A helical surface crowded with charged side chains poses a difficult chemical problem. Its lysines, arginines and glutamates are already well served by water, and nonpolar side chains are scattered among them, so a binder must match both shape and charge to repay the cost of displacing that water. The target here, a DUF465 domain-containing protein from Enterococcus, presents such a surface.

Target sequence: MTTEFEVKMKQLHDKYGNLTLEERKAMRECLRKRYPLTFRRTESLKHDIVRLEAKRTQLELDGKHETDLSEVEKKVLEKKEAFLKLLVEVKKKEERR

The starting design is a helical minibinder of 90 residues: MSERLERIIEELRRELEELKGNEDAAEAIEELNEFLDDVAEEGGDSEEAIELLEEILRILQAVRGNPSKLIRFLKNIVSILKELYPEIEQ

Backbone model:
Amino acid sequence: MTTEFEVKMKQLHDKYGNLTLEERKAMRECLRKRYPLTFRRTESLKHDIVRLEAKRTQLELDGKHETDLSEVEKKVLEKKEAFLKLLVEVKKKEERR
Amino acid sequence: MSERLERIIEELRRELEELKGNEDAAEAIEELNEFLDDVAEEGGDSEEAIELLEEILRILQAVRGNPSKLIRFLKNIVSILKELYPEIEQ
């Protein structure tokens, strides 16, 4: 069964493209070496996303407060979009070099 | 490696050991253990890594009594870790 959250998450990945494993590893090294402030931002977003996903899973399992679940899902999507946008911006900068 | 990080990793491995034998969770357990190995090997001095593992442990302990919830959480968290931390993929 595919949830609305899963549909929206797929739409984000479609909108911002898919990086291969090798491209993601190279992007991480590029960020760490050449874009340290963006690197810190993306690392913070990763931690936020994982923490929110853990919370989302706990709320789903508890079966309580559907509004709380919807609020957390919205935050996950927002943080994920911010993360993907930063990667796309760096990729564009690197392609112009 | 700090004592706090060592304790958290040990507790996580203990929780995962209790799930061994569950075929639905076996791949997720292996992948999470590999992530823990990578964190331990890199010297895990990052406060952010410690806080992340503590949150994962907290949820694992909270859903301990419900195997289906626990398996779903494990699969979900591993999927996200693989996407966001490419260093844990082979």
């Amino acid at each position: 069964m595919t949830t609305e959250f899963e549909v929206k998450m797929k739409q984000l990945h479609d909108k911002y493209g898919n990086l291969t494993l090798e491209e993601r590893k190279a992007m991480r090294e590029c960020l760490r070496k050449r874009y340290p402030l963006t690197f810190r931002r993306t690392e913070s977003l990763k931690h936020d996303i994982v923490r929110l996903e853990a919370k989302r899973t706990q709320l789903e399992l508890d079966g309580k407060h559907e509004t709380d679940l919807s609020e957390v899902e919205k935050k996950v999507l927002e943080k994920k979009e911010a993360f993907l946008k930063l990667l796309v911006e760096v990729k564009k900068k690197e392609e112009r070099r | 490696m700090s004592e706090r990080l060592e304790r958290i990793i040990e507790e996580l491995r203990r929780e995962l050991e209790e799930l061994k034998g569950n075929e639905d969770a076996a791949e997720a357990i292996e992948e999470l253990n590999e992530f823990l190995d990578d964190v331990a090997e890199e010297g895990g001095d990052s406060e952010e890594a410690i806080e992340l593992l503590e949150e994962i442990l907290r949820i694992l302990q909270a859903v301990r009594g419900n195997p289906s919830k626990l398996i779903r959480f494990l699969k979900n968290i591993v999927s996200i870790l693989k996407e966001l931390y490419p260093e844990i993929e082979q």

All structures and binding effects described here are predicted by computation, not measured in a laboratory. Each round makes one edit to the reference, meaning the best design so far, which is initially the starting design.

## Round 1: E55W

E55W in the binder's third helix produces looser predicted binding than the reference. The glutamate lies against target R51. Tryptophan keeps that contact and reaches target A54, but binder F73 loses its own contact with A54. The large ring may compete with its neighbor, and it also removes a negative charge beside an arginine.

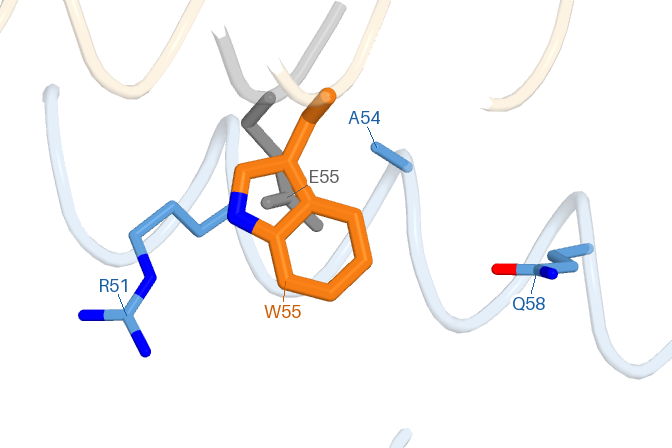
E55W near target R51, A54 and Q58, with the old side chain in gray, the new one in orange and target residues in blue. The close-ups each come from a single predicted structure, whose polar contacts are dashed; the description keeps to bonds found in a majority of the models.

## Round 2: P86E

In this model, P86E appears to leave the binder worse at binding the target. The proline, in the loop after helix 4, rests against target R24 and K25. Glutamate instead meets target Y16, G17 and L19 and hydrogen-bonds to the backbone of N18 and L19. The binder shifts, and its K69 and L84 lose hydrogen bonds, a cost that the new contacts apparently do not repay.

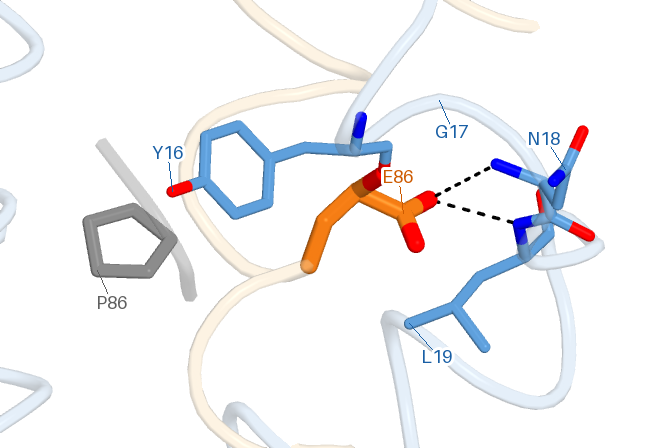
P86E near target Y16, G17, N18 and L19, with the old binder laid onto the new pose.

## Round 3: I77R

The I77R variant is likely to bind the target less avidly than the reference. On helix 4, isoleucine touches target A54, whereas arginine hydrogen-bonds to target T57. The binder moves, and its K69 parts from target L61. A long, charged side chain probably fits poorly against the alanine's small nonpolar surface.

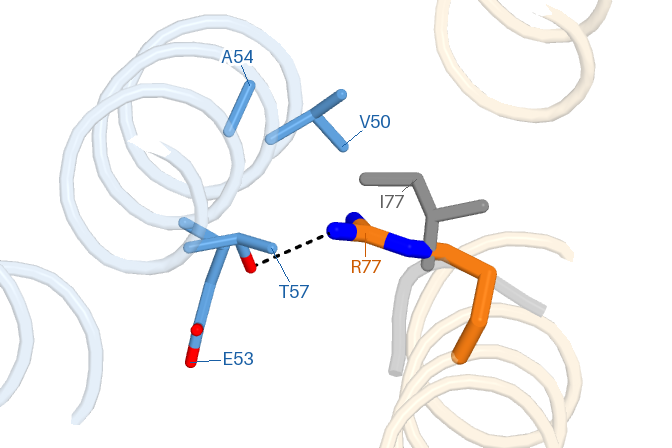
I77R with target V50, E53, A54 and T57.

## Round 4: P86H

Compared with the reference, P86H produces looser predicted binding. The variant cannot be placed reliably on the target, so what replaces the proline's contacts with target R24 and K25 is unknown. Since glutamate also fares worse here, proline's rigidity may help to position the loop.

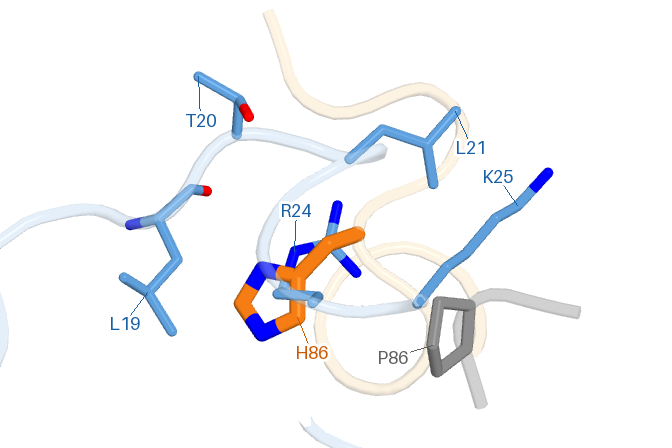
P86H near target L19, T20, L21, R24 and K25, with the variant laid onto the earlier design's pose.

## Round 5: K82H

K82H appears, in this model, to make the binder worse at binding. The helix 4 lysine only grazes target R24, while histidine forms a backbone hydrogen bond with it. Elsewhere some contacts form, but binder K69 loses its hydrogen bond to target L61, and binder F73 leaves target A54. The local contacts do not explain the result.

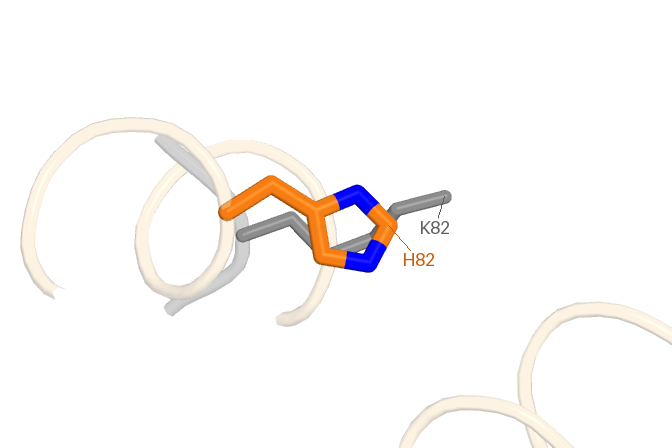
K82H, with no target residue close enough to be drawn.

## Round 6: E83P

The E83P variant is predicted to bind less avidly than the reference. Near the end of helix 4, glutamate makes a hydrogen bond to target H13, a backbone hydrogen bond to target R24 and a salt bridge with target K80. Proline simply touches target L19 and R24, and the binder docks differently. Lacking an amide hydrogen, proline may distort this helical turn.

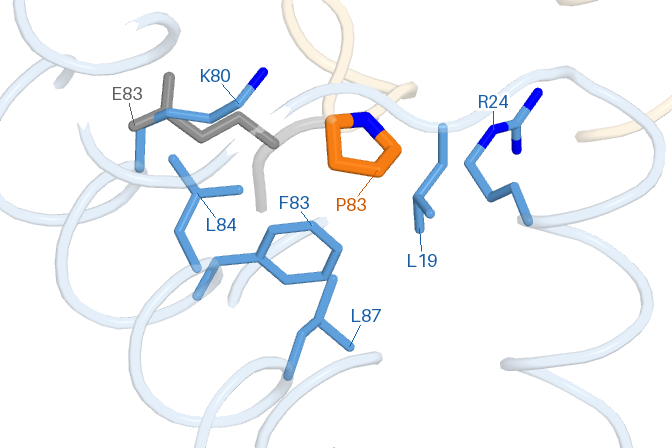
E83P near target L19, R24, K80 and F83, with the old binder laid onto the new pose.

## Round 7: L84M

L84M produces predicted binding about equivalent to that of the reference, and is not kept. The helix 4 leucine nestles among target K46, I49 and F83, with a backbone hydrogen bond to K46. Methionine meets target L12 and Y16 in a shifted pose. One set of largely nonpolar contacts seems to substitute for another.

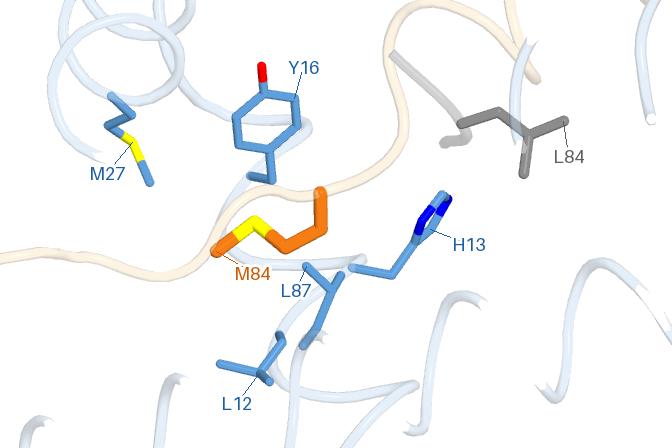
L84M near target L12, H13 and Y16, with the old binder laid onto the new pose.

## Round 8: E48A

In this model, E48A appears to leave the binder better at binding the target, and the variant becomes the reference. The helix 3 glutamate touches and hydrogen-bonds to target H47, whereas alanine only touches it. Binder E42 gains a salt bridge with target R28, while binder E89 leaves target L21. The lost hydrogen bond may have been worth less than the cost of holding a carboxylate near target E43.

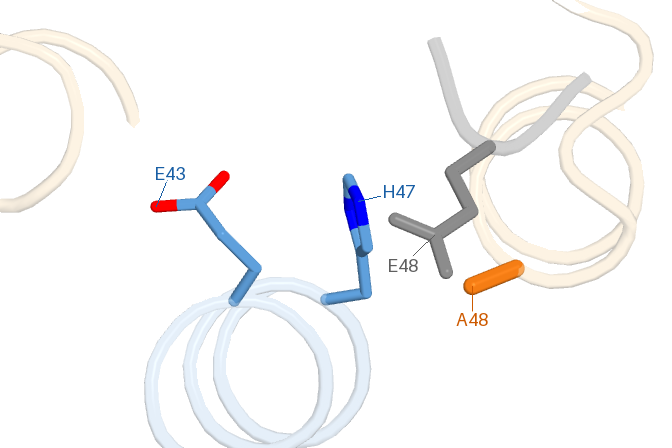
E48A with target E43 and H47.

## Round 9: K69R

The K69R variant is expected to bind about as well as the reference, so lysine stays. In the new reference, this helix 4 lysine lies along target L61, hydrogen-bonds to its backbone and forms a salt bridge with target D62. Arginine reproduces these interactions, as befits another long side chain with a positive tip.

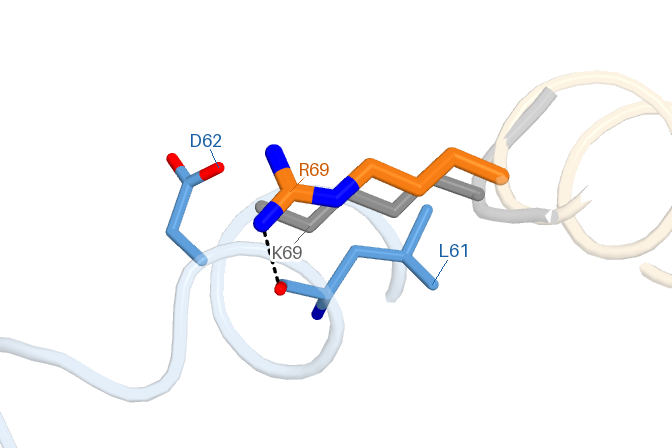
K69R with target L61 and D62.

## Round 10: E87W

E87W produces far looser predicted binding than the reference. The loop glutamate forms a salt bridge with target R28, but tryptophan finds no lasting partner. The binder shifts and loses contacts as far away as target T57 and Q58, which suggests that the charge pair helps to hold the whole interface in register.

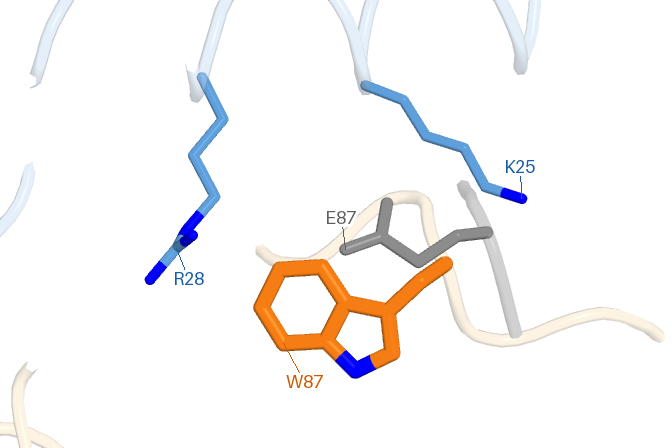
E87W near target K25 and R28, with the old binder laid onto the new pose.

## Round 11: E83N

In this model, E83N leaves the binder no better or worse at binding, and the reference stands. Asparagine retains the backbone hydrogen bond to target R24 but gives up the salt bridge with target K80. Taken with E83P, this suggests that backbone geometry matters more here than charge.

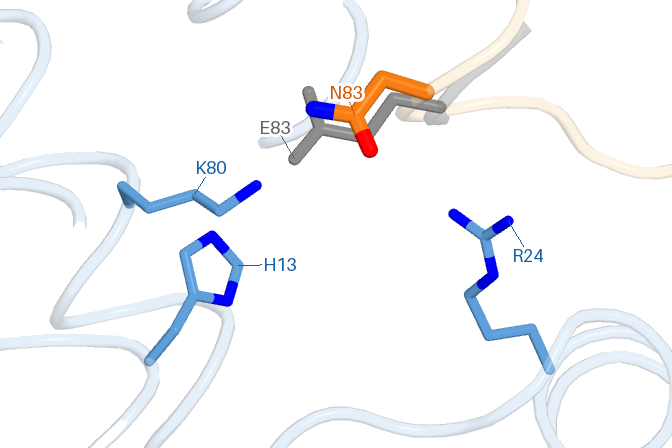
E83N with target H13, R24 and K80.

## Round 12: K69S

The K69S variant is predicted to bind far less avidly than the reference. Serine only brushes target L61, losing both the hydrogen bond to its backbone and the salt bridge with target D62. Binder R72, F73 and N76 also lose contacts, so the lysine's reach probably secures this end of helix 4.

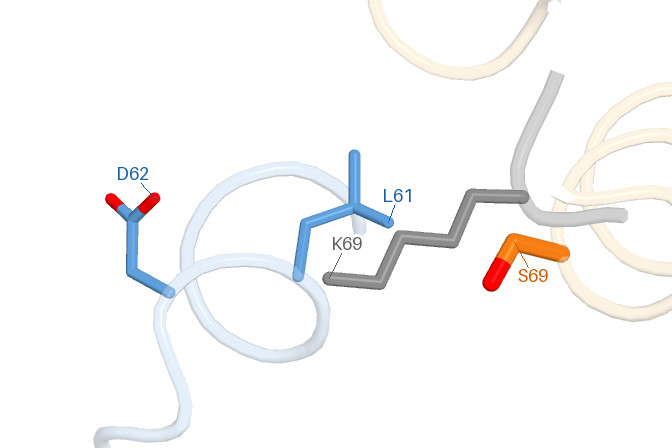
K69S with target L61 and D62.

## Round 13: E87P

Against the reference, E87P produces far looser computed binding. Proline touches target L21 in place of the salt bridge with target R28, and the binder slides, losing contacts with target R51, A54 and T57. That both proline and tryptophan are so costly points to the missing negative charge as a common cause.

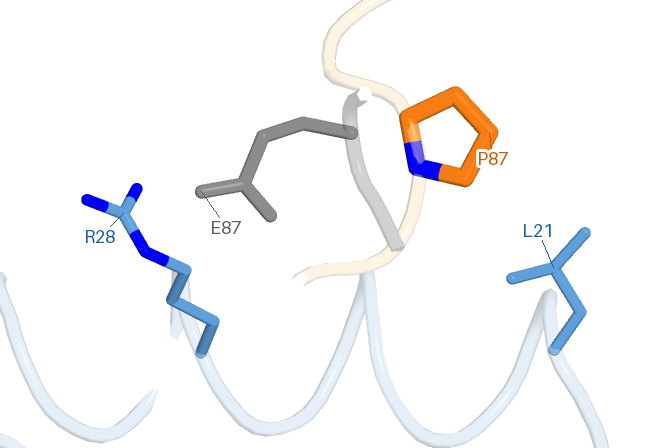
E87P with target L21 and R28.

## Round 14: I59K

I59K appears to leave the modelled binder worse at binding. The helix 3 isoleucine sits against target A54 and Q58. Lysine keeps these contacts, hydrogen-bonds to Q58 and reaches target K55. The added contacts do not explain the decline, though a positive charge beside K55 and over nonpolar A54 may be unfavorable.

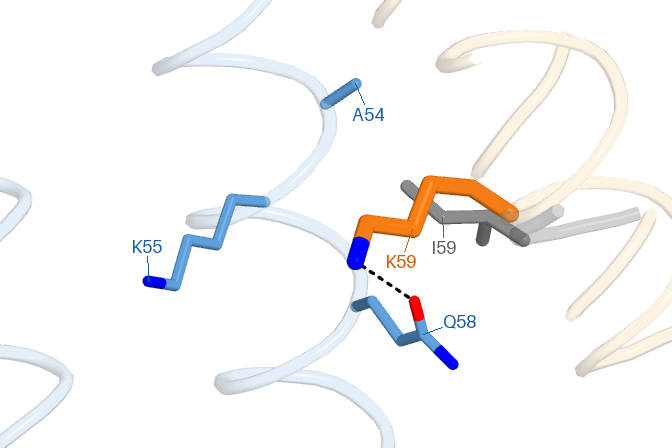
I59K with target A54, K55 and Q58.

## Round 15: F73Y

The F73Y variant is expected to bind far less avidly than the reference. The helix 4 phenylalanine covers target A54 and T57. Tyrosine retains only T57, and binder I77 also loses touch with target A54. The only addition is a hydroxyl group, so this spot seems to have little tolerance for extra length or polarity.

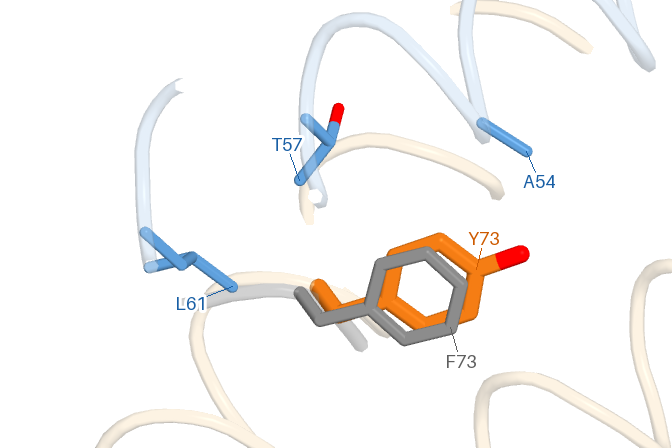
F73Y with target A54, T57 and L61.

## Round 16: F73R

F73R produces far looser predicted binding than the reference. Arginine touches target T57 and hydrogen-bonds to its backbone, but neither it nor binder I77 contacts target A54. As with tyrosine, a longer and more polar side chain appears to spoil the nonpolar fit around that alanine.

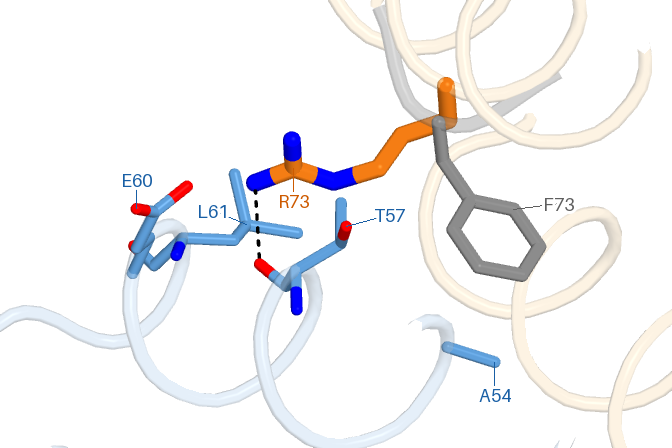
F73R with target A54, T57, E60 and L61.

## Round 17: K69F

In this model, K69F appears to leave the binder far worse at binding. The ring lies against target E60 and L61 but cannot replace lysine's hydrogen bond to the L61 backbone or its salt bridge with target D62. Alongside the serine and arginine results, this implies that the position needs a positive, hydrogen-bonding tip, for which bulk is no substitute.

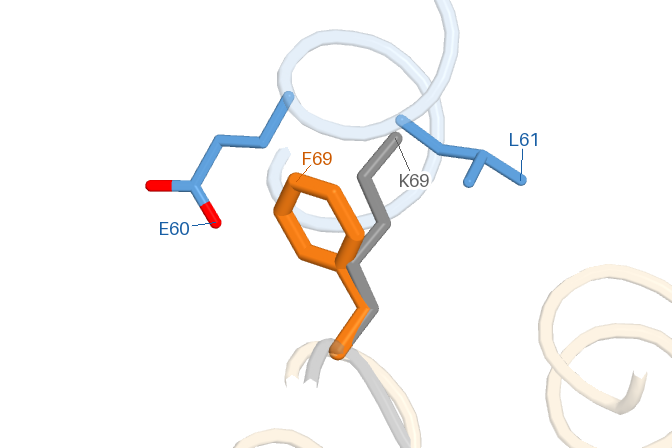
K69F near target E60 and L61, with the old binder laid onto the new pose.

## Round 18: L52S

The L52S variant is predicted to bind far more avidly than the reference, and takes its place. The helix 3 leucine contacts target H47, V50 and R51. Serine keeps these neighbors and adds a hydrogen bond to H47. On helix 2, binder F35 now meets target H47, and binder D38 pairs with target R28, although it also approaches the like-charged target E43. Binder A48 and I80 lose contact with target H47 and V50, respectively. The smaller side chain may let helix 2 settle closer while giving the histidine a polar partner.

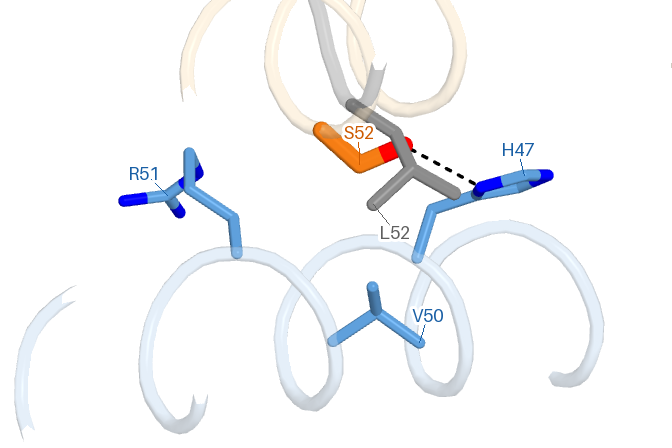
L52S with target H47, V50 and R51.

## What the target wants from a binder

The best design overall carries E48A and L52S. It is predicted to bind far better than the starting design, and its interface is modelled with confidence.

Final sequence: MSERLERIIEELRRELEELKGNEDAAEAIEELNEFLDDVAEEGGDSEAAIESLEEILRILQAVRGNPSKLIRFLKNIVSILKELYPEIEQ

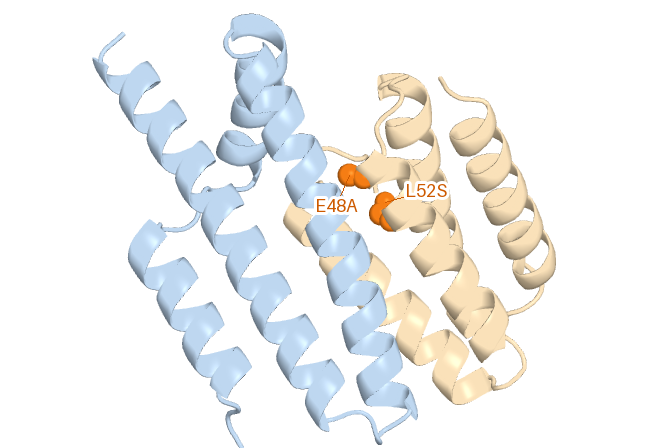
The final complex, with the target in pale blue, the binder in pale orange and the side chains changed by E48A and L52S as orange spheres.

The predictions favor a nonpolar center held between charged anchors. At the center, binder I59, F73 and I77 surround target A54, while binder L81 covers target V50. At one end, binder position 69 needs a long positive side chain, lysine or arginine, to engage target L61 and D62. At the other, binder position 87 favors glutamate opposite target R28, with proline preceding it in the loop. Near target H47, small side chains are preferred, with alanine at binder position 48 and a hydrogen-bonding serine at 52. There is some latitude at binder positions 83 and 84, which accept asparagine and methionine, respectively.

The predictions argue against polar or oversized side chains around target A54, against removing either anchoring charge, and against histidine at binder position 82 or proline at 83. They also caution against judging an edit by its new hydrogen bond, which is of little use if it comes at the expense of the nonpolar center or an anchor.